Replacements in a minibinder against an Actinomycetota methyltransferase

The target was a methyltransferase from Actinomycetota.

Target sequence: MNVLRDTHRALVPGGLLLDFHPISPPWPRVVARSGELGELRYQQFLDDLRATEGGMAETVRLGLFEPVASRTHEIAEHYDDPDDLLETWSNDEEEWMSVELERRLRSTAGPVDVVERLVFRLYRRLDVS

Starting binder sequence: PSYRFYRFFFGDDLDDLDDLDFEELDDGIFYNPETGIVFVNLNSLGFSAEDFDIDEAEEIALEILENYLR

The two are predicted to dock like this:
Amino acid sequence: MNVLRDTHRALVPGGLLLDFHPISPPWPRVVARSGELGELRYQQFLDDLRATEGGMAETVRLGLFEPVASRTHEIAEHYDDPDDLLETWSNDEEEWMSVELERRLRSTAGPVDVVERLVFRLYRRLDVS
Amino acid sequence: PSYRFYRFFFGDDLDDLDDLDFEELDDGIFYNPETGIVFVNLNSLGFSAEDFDIDEAEEIALEILENYLR
Repeated sequence: MNVLRDTHRALVPGGLLLDFHPISPPWPRVVARSGELGELRYQQFLDDLRATEGGMAETVRLGLFEPVASRTHEIAEHYDDPDDLLETWSNDEEEWMSVELERRLRSTAGPVDVVERLVFRLYRRLDVS
Repeated sequence: PSYRFYRFFFGDDLDDLDDLDFEELDDGIFYNPETGIVFVNLNSLGFSAEDFDIDEAEEIALEILENYLR
């Protein structure tokens, strides 16, 4: 039993679920005052995205939730220091950072942004038995 | 970190959620860092489900992300 079934059970009638996550492609872009430095790419994210979308689609097919609305827009995550971006996006489990992008970041002074696309999907809890 | 999946549940009742370890971020706002689930009590925010649409949901979710989930 997945988290979505447990949550459906816990919500009262008329409760709402907002499924909120990034969507790629396009991949996140790293932008400095000098211009765009490159993209953050992680191929396995596509598997996670497919699993998330598949899970919600299954709840809809089972009559647990119904889609109400959907929206997409960009968000910028600001870093005063490129080293903070490097620390945040470099980890052992996910290989977002290419060697070339890392090199450009280490040569950059001043703030950088990561620009990413987000999707918001609103669902209504259905009373089913 | 960034680039995470979040699910925000908006409703009137907090006590029916599973025995997962929720952390209260603010009055009526609960977060489980292991699952990424946020539960928001609409009564604590002054909403009913009837008056709550994607505009409010998006605004609240982005505010919670910015202020508590960075």

All structures and outcomes below were computed, not measured in an assay.

1. In R7H+E58Y+L62V, the binder's first-strand Arg7 had formed a salt bridge with target Asp19. On its second helix, Glu58 had paired with target Arg71 and Leu62 had rested on target Phe20 and Phe120. Predicted binding was judged far worse. Both salt bridges disappeared and Val62 only grazed Phe120, suggesting losses of both charge pairing and hydrophobic contact. The starting design remained the parent sequence, which changed only when a mutant bettered it.

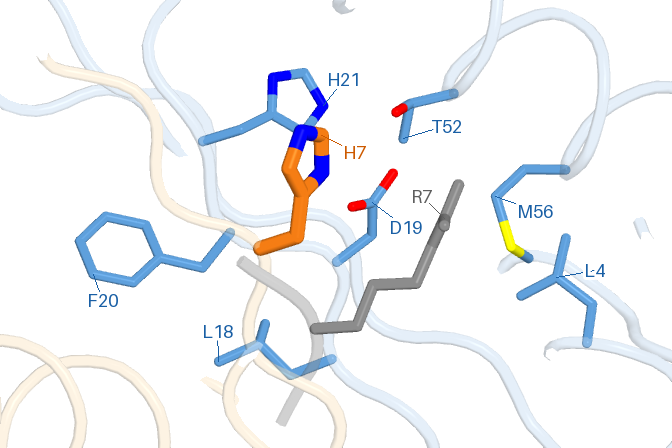
R7H near target Leu4 and Asp19, with the old side chain gray, the new one orange and target residues blue. Each close-up shows one of several predicted models, with close polar atoms joined by dashes; the text goes by what most predictions agree on, which may be fewer bonds.

2. Y6F+E58K changed Tyr6, backbone-paired with target Phe20, and Glu58, the partner of target Arg71. No net effect on binding was predicted. Phe6 kept the pairing, and Lys58 still lay against target His73 and Phe120, so the Arg71 salt bridge appeared dispensable.

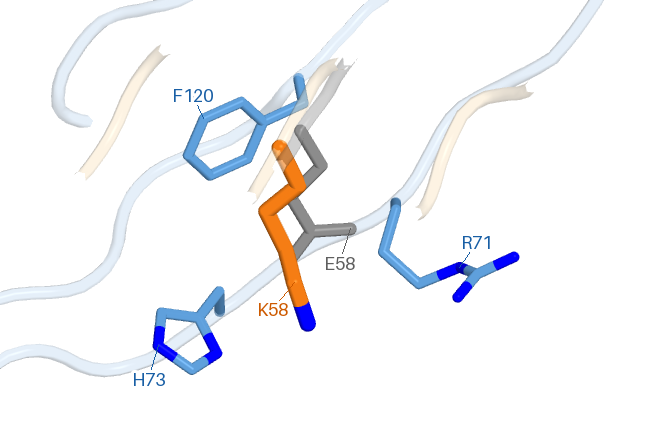
E58K with target Arg71, His73 and Phe120.

3. F8L+F9L+A61I altered strand residues Phe8, against target Phe20, and Phe9, against target Thr7, Leu11 and Leu17, plus helical Ala61, just reaching target Leu18 and Phe20. The mutant showed a predicted loss in affinity. Leu9 kept its contacts, Leu8 moved to Leu18, and Ile61 filled space beside Leu18. Binder Ala57 lost Leu18, possibly through crowding.

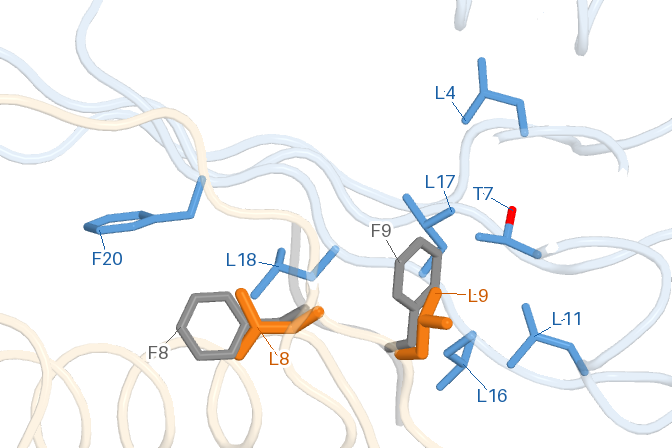
F8L and F9L with target Leu11, Leu18 and Phe20.

4. In Y3F+R4V+I54R, loop residue Tyr3 had lain among target Phe45, Trp89 and Trp96, Arg4 had grazed target Pro22, and helical Ile54 had covered target Ala69, Arg71 and Leu122. The modelled complex was likely far looser. No reliable binding arrangement emerged, leaving the cause uncertain, although Arg54 might have been repelled by Arg71.

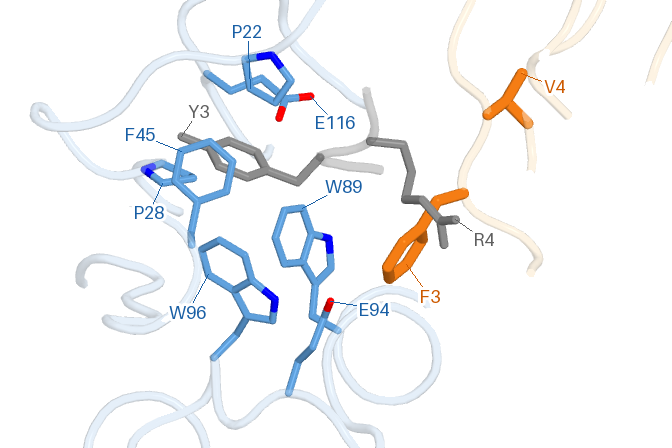
Y3F and R4V laid onto the earlier design's pose, with target Phe45, Trp89 and Trp96.

5. P1Y+F5H+F39Y replaced Pro1, which skimmed target Thr88, loop residue Phe5, against target His21, Phe45 and Leu49, and fourth-strand Phe39, against target Leu11. The combination was predicted to be beneficial and became the parent sequence. His5 hydrogen-bonded to target Asp19 while retaining His21 and Leu49, Tyr39 met target Val3, and Tyr1 found no stable partner. The new hydrogen bond may have helped, but was not tested alone.

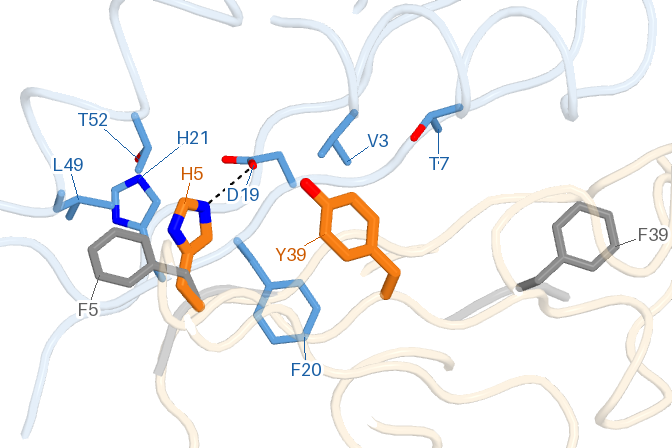
F5H and F39Y with target Val3, Asp19, His21 and Leu49.

6. In F10M+L17Y+E58Y, Phe10 had been backbone-bonded to target Val12, first-helix Leu17 had brushed target Thr7, and Glu58 had contacted target Arg71 and His73. Computed binding was weaker. The binder shifted, with Met10 pairing with target Leu18 and Tyr58 moving to target Ile75 and Leu118. This altered strand alignment probably fitted less well.

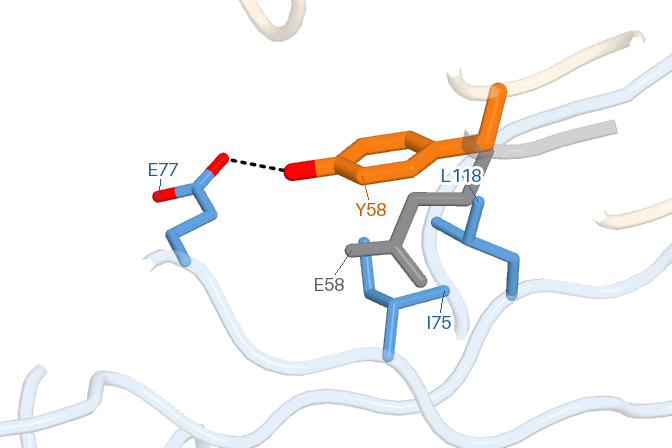
E58Y with target Ile75, Glu77 and Leu118, the old binder laid onto the new pose.

7. R4E+R7F+I54V changed Arg4, then against target Phe45, Trp89 and Trp96, Arg7, paired with target Asp19, and Ile54, against target Ala69, Arg71 and Phe120. Predicted binding was judged far worse. Glu4 retained only Phe45, and Val54 reached only target Leu122. Phe7 made nonpolar contacts, which probably could not substitute for the salt bridge.

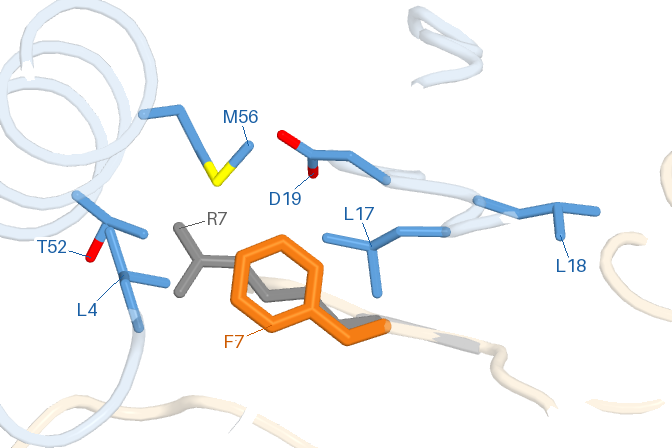
R7F with target Leu4, Leu17, Asp19 and Met56.

8. F9A+G11Q changed two first-strand residues, Phe9 on target Leu11 and Gly11 loosely beside target Leu11 and Val12. Enhanced binding was predicted, and both replacements entered the parent sequence. Ala9 still reached Leu11, while Gln11 lay against it and hydrogen-bonded to the Val12 backbone. The ring was apparently unnecessary, and glutamine may have secured the strand's end.

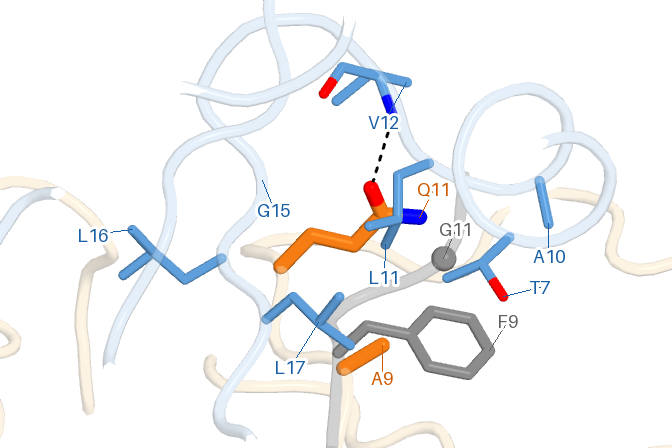
F9A and G11Q with target Ala10, Leu11 and Val12.

9. In Y1P+S2P+E58K, Tyr1 had touched target Asn91 and Trp96, Ser2 had lacked a stable partner, and Glu58 had paired with target Arg71. The mutant showed a predicted gain in affinity and became the parent sequence. Both prolines lay against target Trp89, and Lys58 hydrogen-bonded to target His73. Because E58K had appeared in a neutral mutant, proline packing against the tryptophan ring was a plausible, though unisolated, contributor.

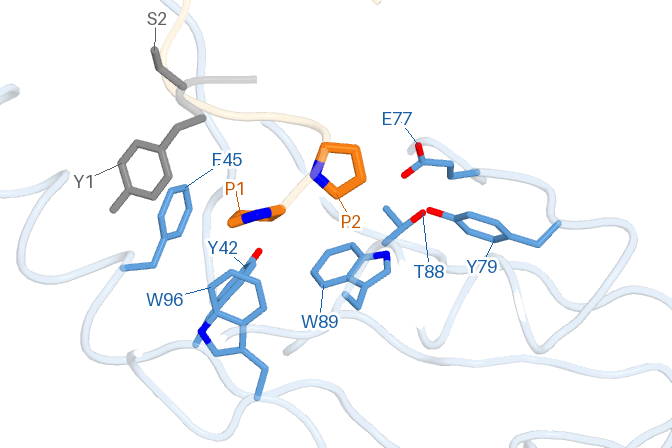
Y1P and S2P with target Trp89 and Trp96, the old binder laid onto the new pose.

10. R7E+F10V replaced Arg7, the partner of target Asp19, and Phe10, now backbone-paired with target Leu16 and resting on target Leu18. The modelled complex was likely looser. Glu7 brought negative charge close to Asp19, presumably causing repulsion, and Val10 kept the pairing but lost Leu18.

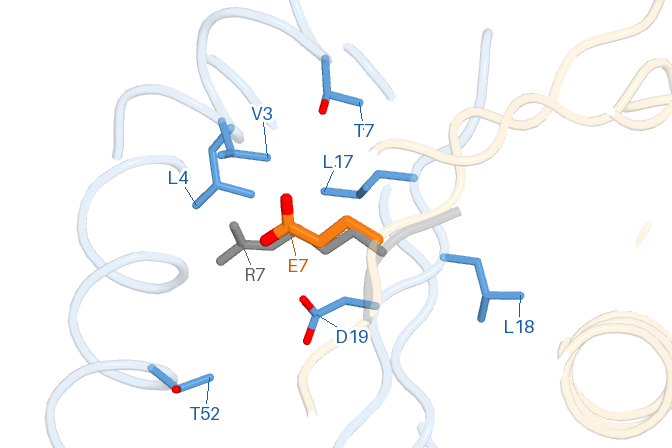
R7E with target Leu4, Leu17 and Asp19.

11. In H5V+F8I+R70M, His5 had hydrogen-bonded to target Asp19 and Thr52, Phe8 had rested on target Phe20, and C-terminal Arg70 had paired with target Glu77. The combination was predicted to be neutral. Val5 touched target His21 and Thr52, Ile8 retained Phe20, and Met70 lay against Glu77. The lost polar bonds were apparently dispensable, or offset by new contacts from binder Tyr3.

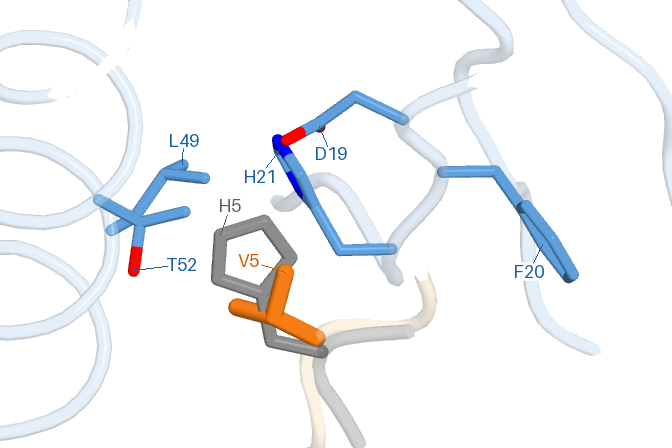
H5V with target Asp19, His21 and Thr52.

12. P1A+Q11T+T35I changed Pro1 on target Trp89, Gln11 beside target Leu11 and Val12, and loop residue Thr35 on target Val3. Computed binding was weaker. Thr11 and Ile35 preserved their predecessors' contacts, whereas Ala1 left Trp89 for target Thr88 and Glu95. Losing the tryptophan may have mattered.

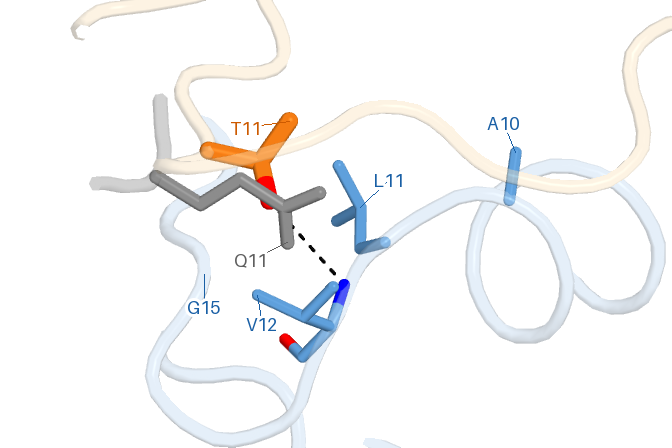
Q11T with target Leu11 and Val12.

13. A57D+L62F altered the second helix, where Ala57 had touched target Leu18 and Leu62 had touched target Phe120. Predicted binding was judged far worse. Neither new residue held a contact, and binder Ile54 lost target Ala69, Ser70 and Arg71. A charge facing a hydrophobic surface, a bulky ring, or both probably dislodged the helix.

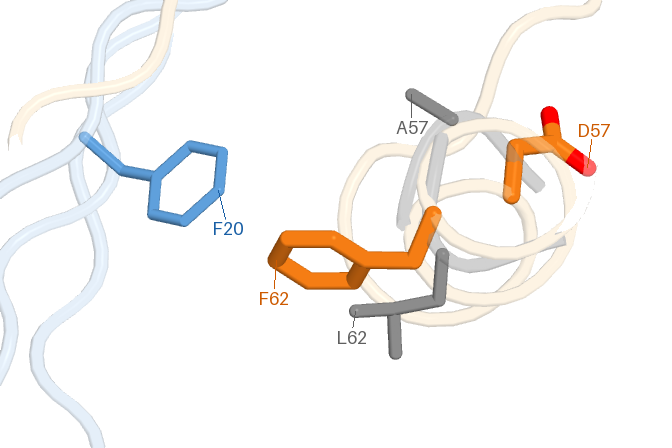
A57D and L62F with target Phe20, the old binder laid onto the new pose.

14. P2S+Y6F changed Pro2 on target Trp89 and Tyr6 on target Phe20. No net effect on binding was predicted. Ser2 hydrogen-bonded to target Glu116, perhaps compensating for Trp89, and Phe6 again preserved the strand pairing without a hydroxyl.

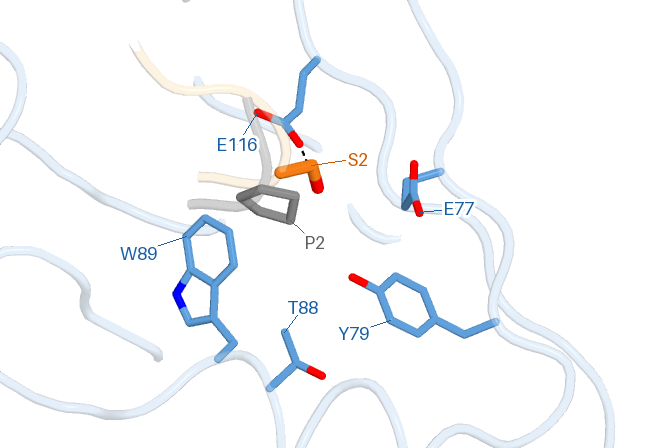
P2S with target Glu77, Trp89 and Glu116.

15. In Y3S+Y39I+L62Q, Tyr3 had covered target Ile75 and Leu118, Tyr39 had met target Ala10, and Leu62 had met target Phe120. The mutant showed a predicted loss in affinity. Ile39 retained Ala10, but Ser3 only hydrogen-bonded to target Glu116 and Gln62 scarcely reached Phe120. Reduced hydrophobic contact was the likely cost.

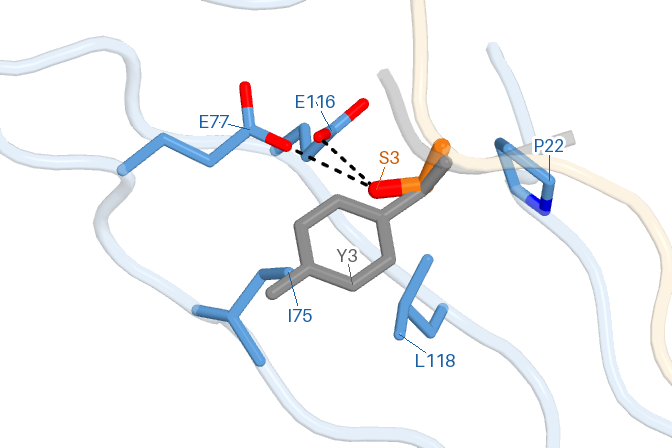
Y3S with target Ile75, Glu116 and Leu118.

16. A9I+I37D+L62T replaced Ala9 on target Leu11, fourth-strand Ile37 on target Val3 and Thr7, and Leu62 on target Phe120. The modelled complex was likely looser. Ile9 added target contacts and Asp37 hydrogen-bonded to Thr7, but Thr62 disengaged and binder Arg7 lost its bridge to target Asp19. These losses probably outweighed the gains.

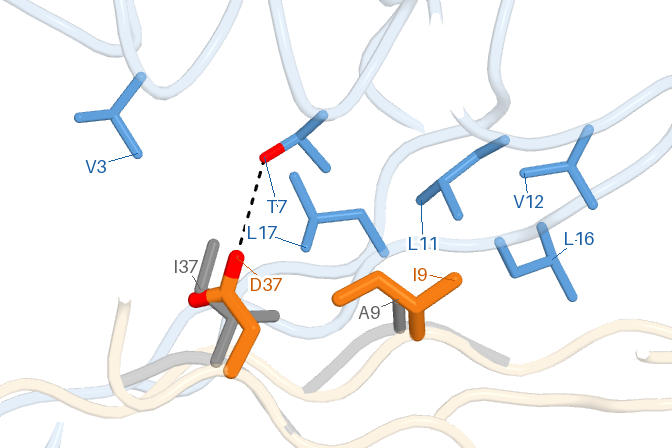
A9I and I37D with target Val3, Thr7, Leu11 and Leu17.

17. In P1I+A57L+L62T, the old residues had touched target Trp89, Leu18 and Phe120, respectively. The combination was predicted to be detrimental. Ile1 only grazed target Thr88, Leu57 moved to target Leu122, and Thr62 retained Phe120. Losing Trp89 or fitting a larger residue at position 57 could have been responsible.

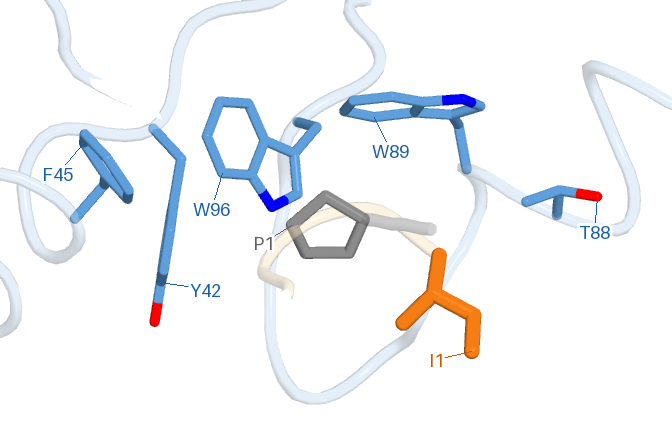
P1I with target Thr88, Trp89 and Trp96.

18. P1M+H5Y+F10D changed Pro1 on target Trp89, His5 beside target Asp19 and Thr52, and Phe10, which contacted target Leu16 and Leu18. Computed binding was far weaker. The binder shifted, all three new residues made only glancing contact, and position 10 lost its backbone pairing. Aspartate probably suited this hydrophobic surface poorly, and Tyr5 may have been too bulky.

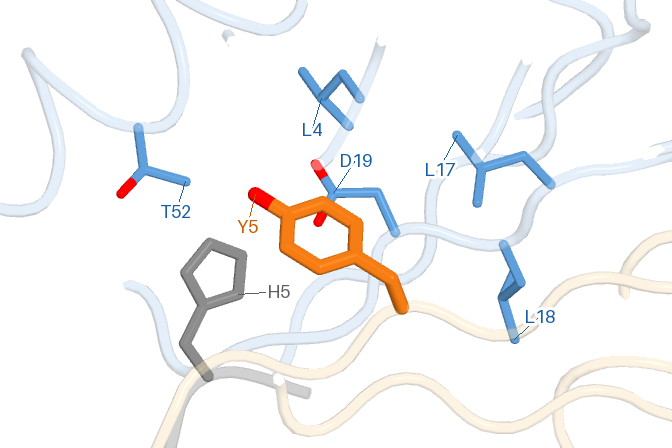
H5Y with target Asp19 and Thr52, the old binder laid onto the new pose.

The best design was mutant 9, which differed from the start by S2P+F5H+F9A+G11Q+F39Y+E58K. It was predicted to bind far better, with a confidently modelled interface.

Final binder sequence: PPYRHYRFAFQDDLDDLDDLDFEELDDGIFYNPETGIVYVNLNSLGFSAEDFDIDEAKEIALEILENYLR

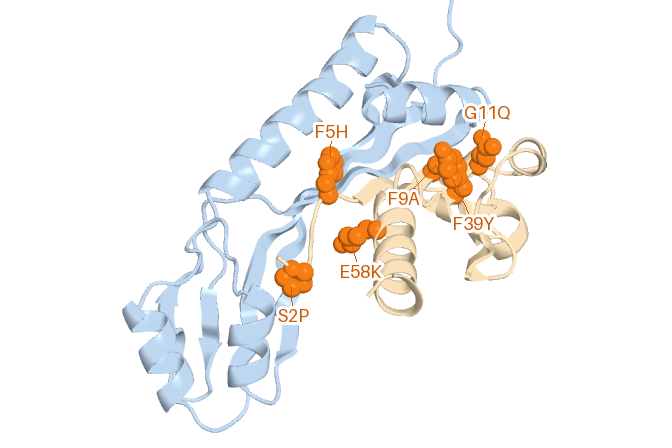
The final complex, with the target pale blue, the binder pale orange and side chains differing from the start as orange spheres.

The predictions favored a binder strand whose positions 6, 8 and 10 paired with target Phe20, Leu18 and Leu16. Position 6 accepted tyrosine or phenylalanine, position 8 phenylalanine or isoleucine, and position 10 did best with phenylalanine. Arg7 opposite target Asp19 was favored over histidine, phenylalanine and glutamate. Histidine or valine suited position 5, and Ala9 with Gln11 suited the strand's end.

On the second helix, the predictions favored Ile54, a small Ala57 and Leu62 over the target's Leu18, Phe120 and Leu122 surface, with lysine or glutamate at 58. Elsewhere they favored Pro1 on target Trp89, Tyr3 on target Ile75 and Leu118, and Ile37 on target Val3. They disfavored charges at 10, 37, 54 and 57, added bulk at 57 and 61, and every substitute tried for Leu62. Because replacements were always combined, these preferences for single positions remained inferences.